# Side-chain chemistry at the interface of a minibinder and a DUF2642 protein

A site that mixes exposed hydrocarbon with charged side chains and free backbone groups poses a problem of balance: a binder must cover the nonpolar surface without stranding polar groups away from water. The target here, a DUF2642 domain-containing protein from *Fictibacillus*, presented such a site to a 92-residue helical minibinder. No measurements underlie these structures or outcomes; all are computed predictions.

Target sequence: MFQMKHLLKKHIILKMTGGKVLEGILADVGNDILVLLSSDQYYYIPLLHIHKIRVNSSKSEAFSTSGPLISSAEKEKAISYRSILTQAKGLLTQIHVSGKQDLRGYITHVMSDYFVFYSPIYKTIYIPLFHLKWLTLCNEDNIPLTLEEAAAPAPLSRSWEEQLKKFEGRLVVFDLGTDSDKVGMLKKIDGSAVELVTTKGETLYHKLNHLKSVYVP

Starting binder: GRELSLEEARRYAEFLQALAEFFQAYGLDPARYSSSPPEVDERPLRRFERAARELAEALGSPDAEAIARRFRRLLRRPGRDTLEEARRAILR

Backbone model:
């Protein structure tokens, strides 16, 4: 898989985890991320979410003349996932984590294993790096974040687990609240278990690595 | 934000999901000042209005319908300023 440089500029079909399929021209590839040109959009896709790659030799090669908006920070250096996220800070992006909704907003901070995303709809969201499926940039004029919007609401921990521990005793919404089991009082983080008390009065235990995002309502 | 009860937080999360679906369904960008509204599909609009009403009722707001109509202004002037104005009104 990581010997993919020979596929540069070819039309490929990516089967993602969760059954999603993306296809387009391979525009760039690095150690842990690739760039796919699909329908005149550049998709930045961490390799860990790619289940299978197929070459579509029946399609002609087509290229955008503008090139990707984010590339390697240094000449001749391969792109990397963290470098792409860091360069995307302050740019309006659309990201896919899970489900049917994409999030539109701005990456404000990149921590050791999670990033902070400001959504005009949800406000500050904390997202583990390994749960981002892809990112695109929005090629539109926009109003940059204010300093207040760009700041985290409180000091950030370096790791996802430590950041969640700061929310113990608080109401939280996991995974954008896709079901009622994901909204509640965060009682305790203990190893890989997250103890959540829901509206039904139940105490639920979620696996830490199954939670894909969190915000404080 | 004010501090929300657990039931209020659950309704708020449902409301935000409905709002995000509304923006996505109509190709609207909540991060920018928008110019022209698109033609409206009634299904996402009805879901959004219902979710706004339920949140307003959970918050004890005296007129859930009037609050839902504030968010309906997003159809005329979708964008960050209108979103923030409406959010402040419903969370009072």
């Amino acid at each position: 898989m990581f010997q993919m440089k020979h596929l540069l500029k070819k039309h490929i079909i990516l089967k993602m985890t969760g059954g999603k399929v993306l296809e387009g021209i391979l525009a760039d590839v690095g150690n842990d991320i690739l760039v796919l040109l699909s329908s005149d959009q550049y998709y930045y896709i961490p390799l860990l979410h790619i289940h299978k790659i197929r070459v579509n030799s029946s399609k002609s090669e087509a290229f955008s003349t503008s090139g990707p908006l984010i590339s390697s920070a240094e000449k001749e250096k391969a792109i990397s996932y963290r470098s792409i996220l860091t360069q995307a800070k302050g740019l309006l992006t659309q990201i896919h984590v899970s489900g049917k909704q994409d999030l539109r907003g701005y990456i404000t901070h990149v921590m050791s294993d999670y990033f902070v995303f400001y959504s005009p709809i949800y406000k500050t969201i904390y997202i583990p790096l390994f749960h981002l499926k892809w990112l695109t940039l929005c090629n539109e004029d926009n109003i940059p974040l204010t300093l207040e919007e760009a700041a985290a609401p409180a000091p950030l921990s370096r790791s996802w687990e430590e950041q969640l521990k700061k929310f113990e005793g608080r109401l939280v919404v996991f995974d954008l609240g896709t079901d009622s089991d994901k909204v509640g009082m965060l009682k305790k983080i203990d190893g890989s278990a997250v103890e959540l008390v829901t509206t039904k009065g139940e105490t639920l235990y979620h696996k830490l690595n199954h939670l894909k995002s969190v915000y404080v309502p | 934000g004010r501090e929300l009860s657990l039931e209020e937080a659950r309704r708020y999360a449902e409301f935000l999901q409905a709002l995000a679906e509304f923006f996505q369904a109509y190709g609207l960008d909540p991060a920018r000042y928008s110019s022209s509204p698109p033609e409206v599909d009634e299904r996402p609009l009805r879901r959004f209005e219902r979710a706004a009403r339920e949140l307003a009722e959970a918050l004890g707001s005296p007129d859930a319908e009037a609050i839902a109509r504030r968010f309906r202004r997003l159809l005329r002037r979708p964008g960050r300023d209108t979103l923030e104005e409406a959010r402040r009104a419903i969370l009072r």

In the starting model, binder helix 1 ran from Leu6, on a target strand surface around Leu171 and Val183, to Leu16 and Ala20, against the target's Ile121 and Tyr122. The binder loop spanning Asp29 to Tyr33 faced target Leu92, Arg104, Glu140 and Ile143, while helix 4 met the target loop from Pro120 to Lys123. Throughout, residues numbered 92 or higher are the target's, and all others the binder's.

Each variant was made from the current lead, initially the starting design. Mutations came in pairs, so explanations involving either one alone are inferences.

## Helix 1 and the target's strands

S5I/A9K was predicted to bind worse than the starting design. Binder Ser5 had only grazed target Leu171, and isoleucine found no lasting partner. Lys9 replaced alanine's packing against Pro217 with a hydrogen bond to its backbone. Although Leu6 and Ala13 gained contacts, Leu4 left Pro217 and Leu6 left Val183 and Gly184, suggesting that the new bond did not repay the disturbed packing.

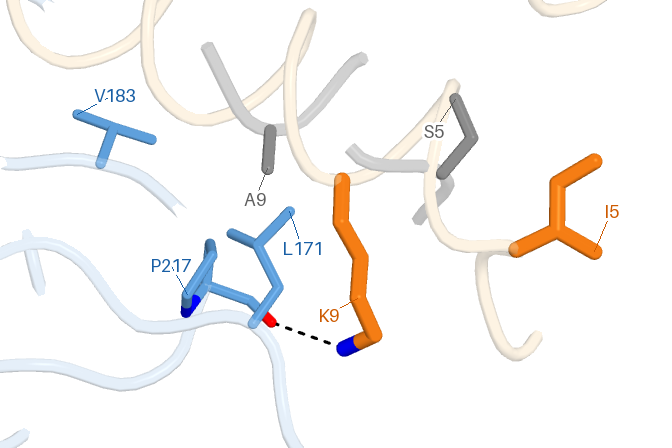
A9K and S5I are shown with old side chains in gray, new ones in orange, and target Leu171, Val183 and Pro217 in blue. Here and below, any dashes link polar atoms that lie close in one sampled model; the text goes by what most predictions agree on, which may be fewer bonds.

A9M/R87K was computed to be unfavorable. Met9 reached beyond Pro217 to target Leu171, Val173 and Val183, but binder Leu6 lost Val183 and Thr198. Lys87 kept arginine's hydrogen bonds to the backbone of Pro120 and Ile121, yet no longer lay against Lys123. Either competition between Met9 and Leu6 or the loss of arginine's broad guanidinium group could have been responsible.

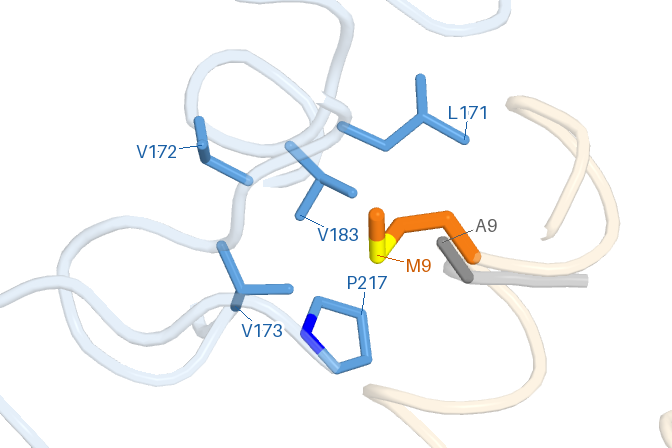
A9M is shown beside target Leu171, Val173, Val183 and Pro217.

By the score, A13Y/D29T was inferior to the current lead. Binder Ala13 had rested on target Val173, whereas tyrosine lay against Gly177 and Val183, and Leu6 again lost part of its footing. Thr29 gave up aspartate's salt bridge and packing with Arg104 and gained nothing. Crowding along the helix and a disengaged loop residue were both plausible costs.

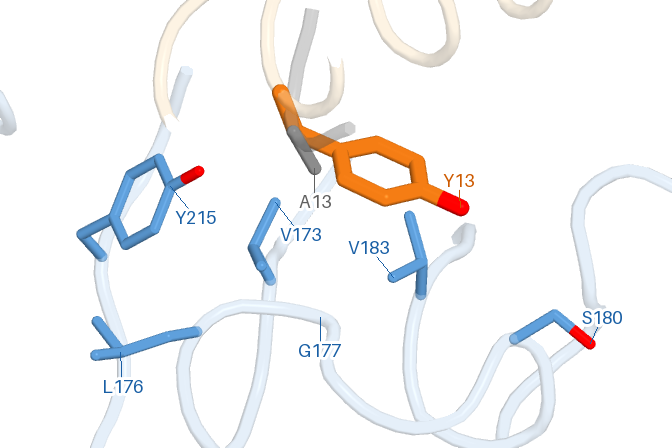
A13Y is shown with target Val173, Gly177 and Val183.

## The binder loop and the N-terminal contacts

A31T/E84P left predicted binding about the same. Thr31 kept alanine's contact with target Leu92 and added Pro120. Pro84 gave up the salt bridge to Lys123, and the one between binder Arg80 and target Glu149 also disappeared. Those ion pairs may have been worth little, or the added packing may have offset their loss.

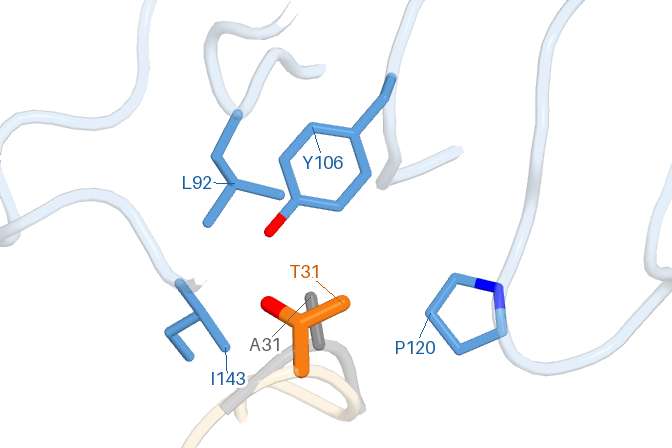
A31T is shown among target Leu92, Tyr106, Pro120 and Ile143.

Q17A/R32Q was computed to be roughly neutral. Alanine could not maintain Gln17's hydrogen bonds to the target backbone at Leu176 and Gly177. Gln32 exchanged arginine's salt bridge with Glu140 for a hydrogen bond to the Asp141 backbone and packing against Asn142. Because water competes for polar groups, such trades may have had little net value.

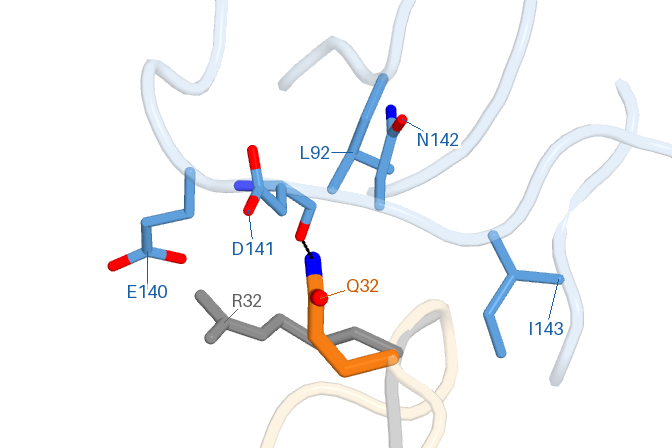
R32Q is shown near target Glu140, Asp141 and Asn142.

L4F/A31R was predicted to bind better and became the current lead. Phe4 lay on target Pro217, as leucine had. Where Ala31 had touched Leu92, arginine extended along Pro120 and Ile143, donated a hydrogen bond to the Pro144 backbone and paired with Glu149. Its hydrocarbon stem and charged tip appeared well matched to this mixed surface, although an aromatic ring against proline could also have contributed.

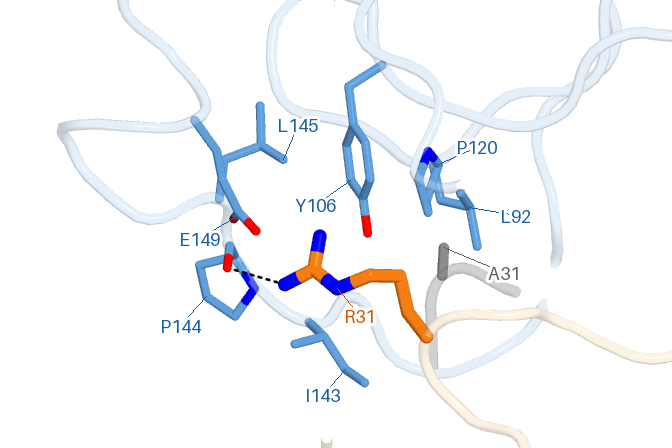
A31R is shown with target Leu92, Pro120, Ile143, Pro144 and Glu149.

F4W/R10S was level with the new lead by the score and was not retained. Trp4 kept the contact with target Pro217, hydrogen-bonded to its backbone and reached Leu171. Position 10 only skimmed the target, whether as arginine or serine. The contacts did not explain why the larger ring brought no net gain.

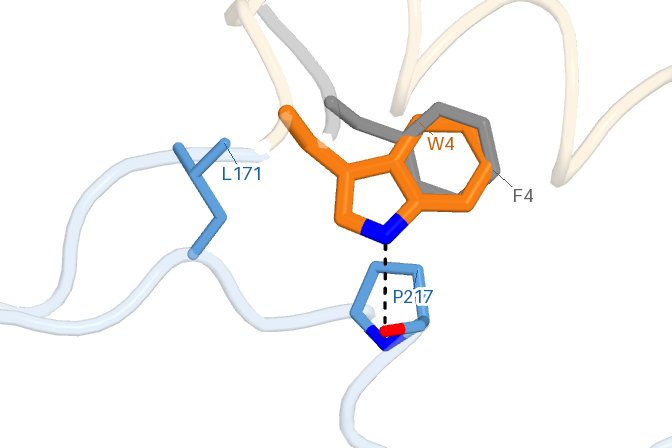
F4W is shown beside target Leu171 and Pro217.

## The faces of helices 1 and 4

L6A/L83K was predicted to bind far worse, and the variant could not be placed reliably on the target. In the current lead, Leu6 covered target Leu171, Val183, Gly184, Thr198 and Thr199, while Leu83 lay on Pro120 and Ile121. Truncating the first probably left nonpolar surface uncovered, and lysine at the second would have brought a charge against hydrocarbon. Their shares of the loss could not be separated.

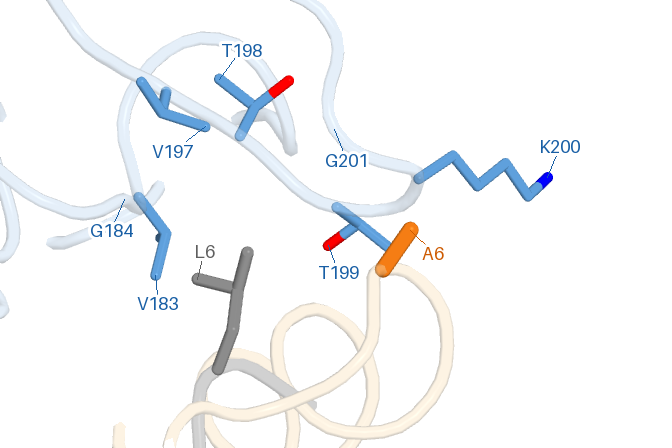
L6A is shown near target Val183, Gly184, Thr198 and Thr199, with the variant superimposed on the current lead's pose.

The pair F4I/Q24I was inferior by the score. Ile4 made only glancing contact with Pro217, on which phenylalanine had rested. Binder Gln24 had hydrogen-bonded to the target backbone at Lys100 and Asp102, whereas isoleucine simply leaned on Asp102 and Leu103. Isoleucine may have lacked the reach for one site and the polar group for the other.

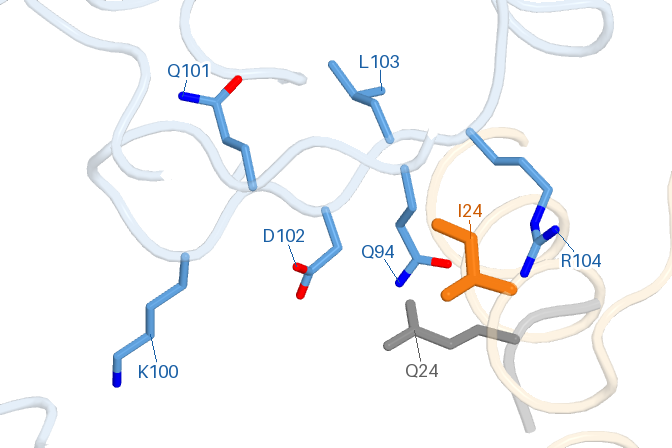
Q24I is shown with target Lys100, Asp102 and Leu103.

L6P/E84Y was computed to be unfavorable, and the binder shifted on the target. Of leucine's partners, Pro6 retained only Leu171 and Thr199, while Tyr84 lost the salt bridge to Lys123. Despite some new contacts elsewhere, binder Ala20 and Pro30 both came away from target Ile121. Since an earlier variant had tolerated losing that salt bridge, proline's short reach and constrained backbone at position 6 were the likelier cause.

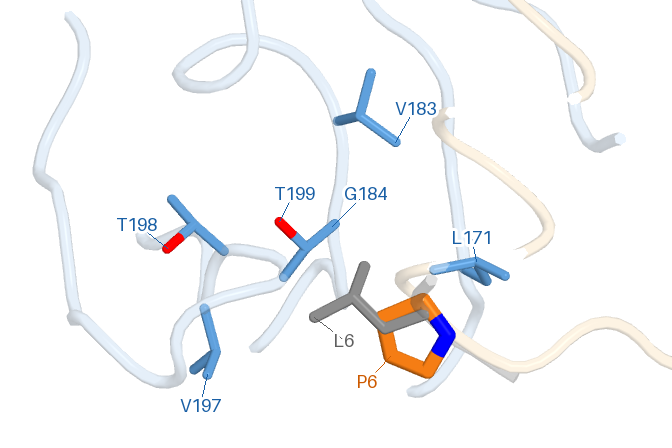
L6P is shown against target Leu171, Val183, Thr198 and Thr199.

With L16I/E84D, predicted binding was essentially unchanged. Ile16 held target Ile121 and Tyr122 but lost Tyr215, and the shorter Asp84 still paired with Lys123. Elsewhere, binder Gln17 and Arg87 lost hydrogen bonds to the target backbone, while Phe23 and Gln24 gained packing and Arg31 bonded to Tyr106. These changes apparently balanced out.

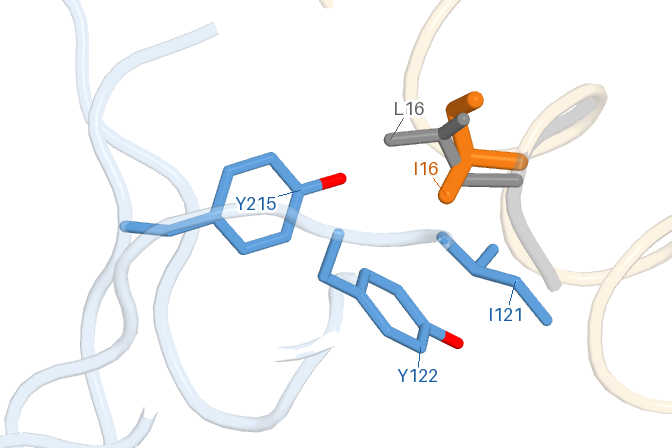
L16I is shown beside target Ile121, Tyr122 and Tyr215.

R80L/R87A was predicted to bind worse than the current lead. Arg80 had only brushed target Ile143, and leucine gained packing on Pro120. Ala87, however, lost arginine's hydrogen bonds to the Pro120 and Ile121 backbone along with its contact with Lys123. This suggested that Arg87 was useful despite the nearby positive charge, as arginine is a good donor to backbone carbonyls.

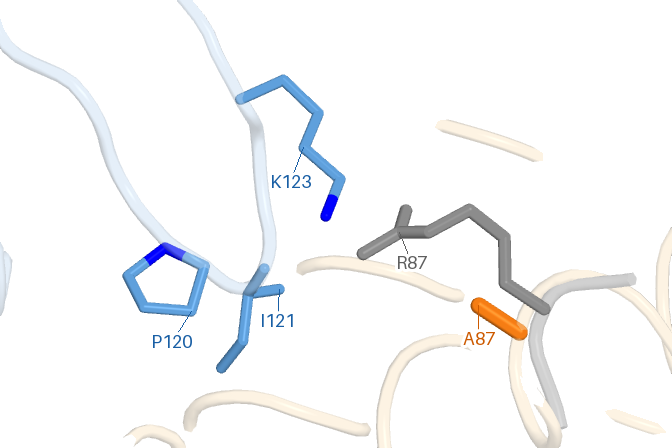
R87A is shown with target Pro120, Ile121 and Lys123.

## The surface around target Arg104

D29L/F71L was far superior by the score and became the current lead, with L4F/A31R carried forward. Asp29 had formed a salt bridge with target Arg104; leucine instead nestled among Leu92, Arg104 and Glu140. Charged side chains have nonpolar stems, and leucine probably covered these while removing a negative charge near Glu140. Threonine had also removed that charge but made no lasting contact, which pointed to packing as the difference. Position 71, in helix 3, had no stable target contact before or after, though an effect through the binder's fold could not be excluded.

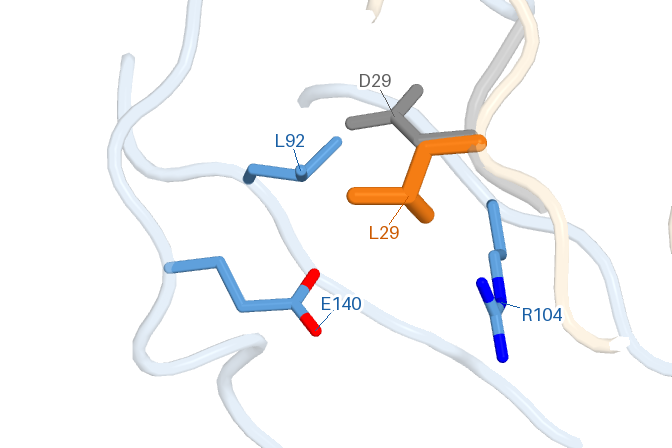
D29L is shown among target Leu92, Arg104 and Glu140.

## Polar and nonpolar contacts along helix 1

Q17L/R32E made no appreciable difference to predicted binding and was not kept. Leu17 replaced glutamine's hydrogen bonds to target Leu176 and Gly177 with packing on Leu176 and Thr178, while its own backbone bonded to Gln101. Glu32 lost arginine's hydrogen bond to the Asp141 backbone. As with Q17A/R32Q, both positions seemed to accept quite different chemistry.

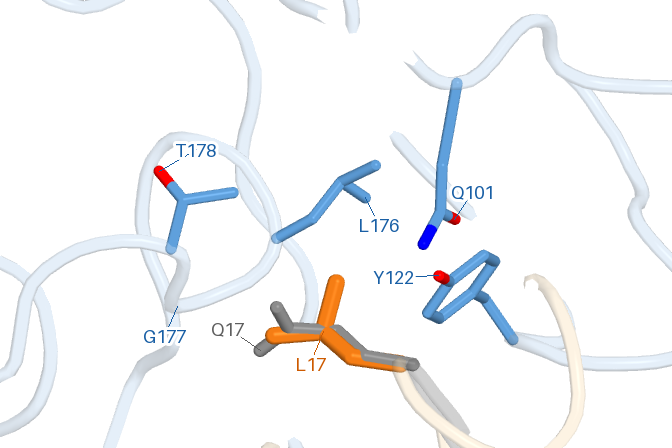
Q17L is shown near target Gln101, Leu176, Gly177 and Thr178.

L6Y/L16F was computed to be unfavorable. Tyr6 kept target Leu171, Thr198 and Thr199 but exchanged Val183 and Gly184 for Met185 and Val197. Phe16 lost Tyr215, as isoleucine had without a net penalty, so that loss alone was an unlikely explanation. One or both rigid rings probably fitted less well than leucine.

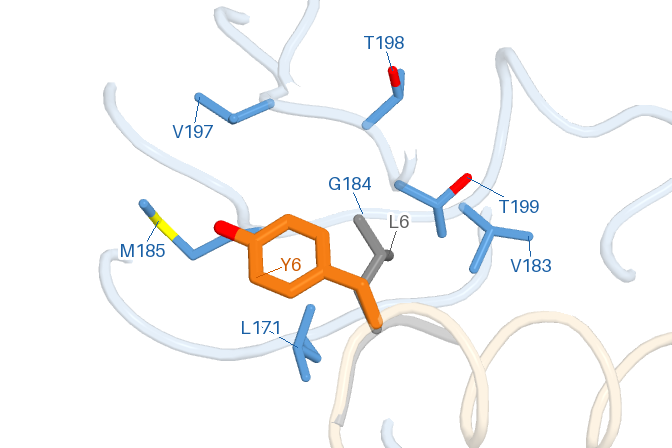
L6Y is shown with target Leu171, Val183, Gly184, Met185 and Val197.

## The interface as a whole

The best design was L4F/D29L/A31R/F71L, which was predicted to bind far better than the start.

Final binder: GREFSLEEARRYAEFLQALAEFFQAYGLLPRRYSSSPPEVDERPLRRFERAARELAEALGSPDAEAIARRLRRLLRRPGRDTLEEARRAILR

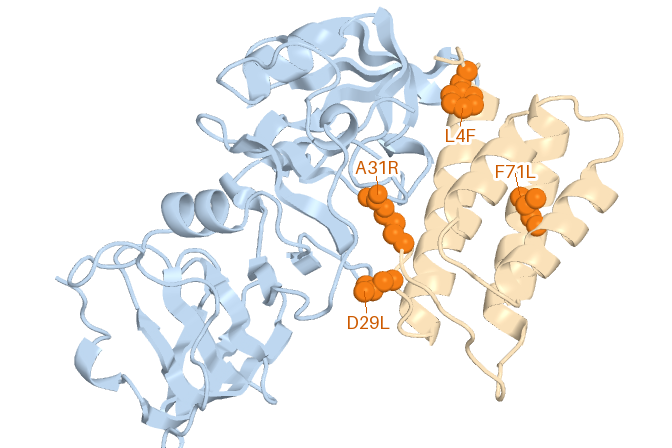
The final complex is shown with the target in pale blue, the binder in pale orange and the side chains of L4F/D29L/A31R/F71L as orange spheres.

The predictions favored a binder loop with leucine at position 29, against target Leu92, Arg104 and Glu140, and arginine at 31, reaching across Pro120 and Ile143 to Glu149, although neither mutation was tested alone. They also favored an aromatic residue at 4 against Pro217 and leucine at 6 on the strand surface. Around target Pro120 to Tyr122, the preferred designs kept aliphatic side chains at 16 and 83, with arginine at 87 bonding to the backbone. Binder positions 10, 17, 32 and 84 appeared more permissive.

The changes to avoid, on the evidence of these paired predictions, were replacing Leu6 with a smaller or aromatic residue, enlarging Ala9 or Ala13, placing a charge at 83, and giving up Gln24 or Arg87. Overall, the models favored side chains that covered nonpolar surface without displacing their neighbors.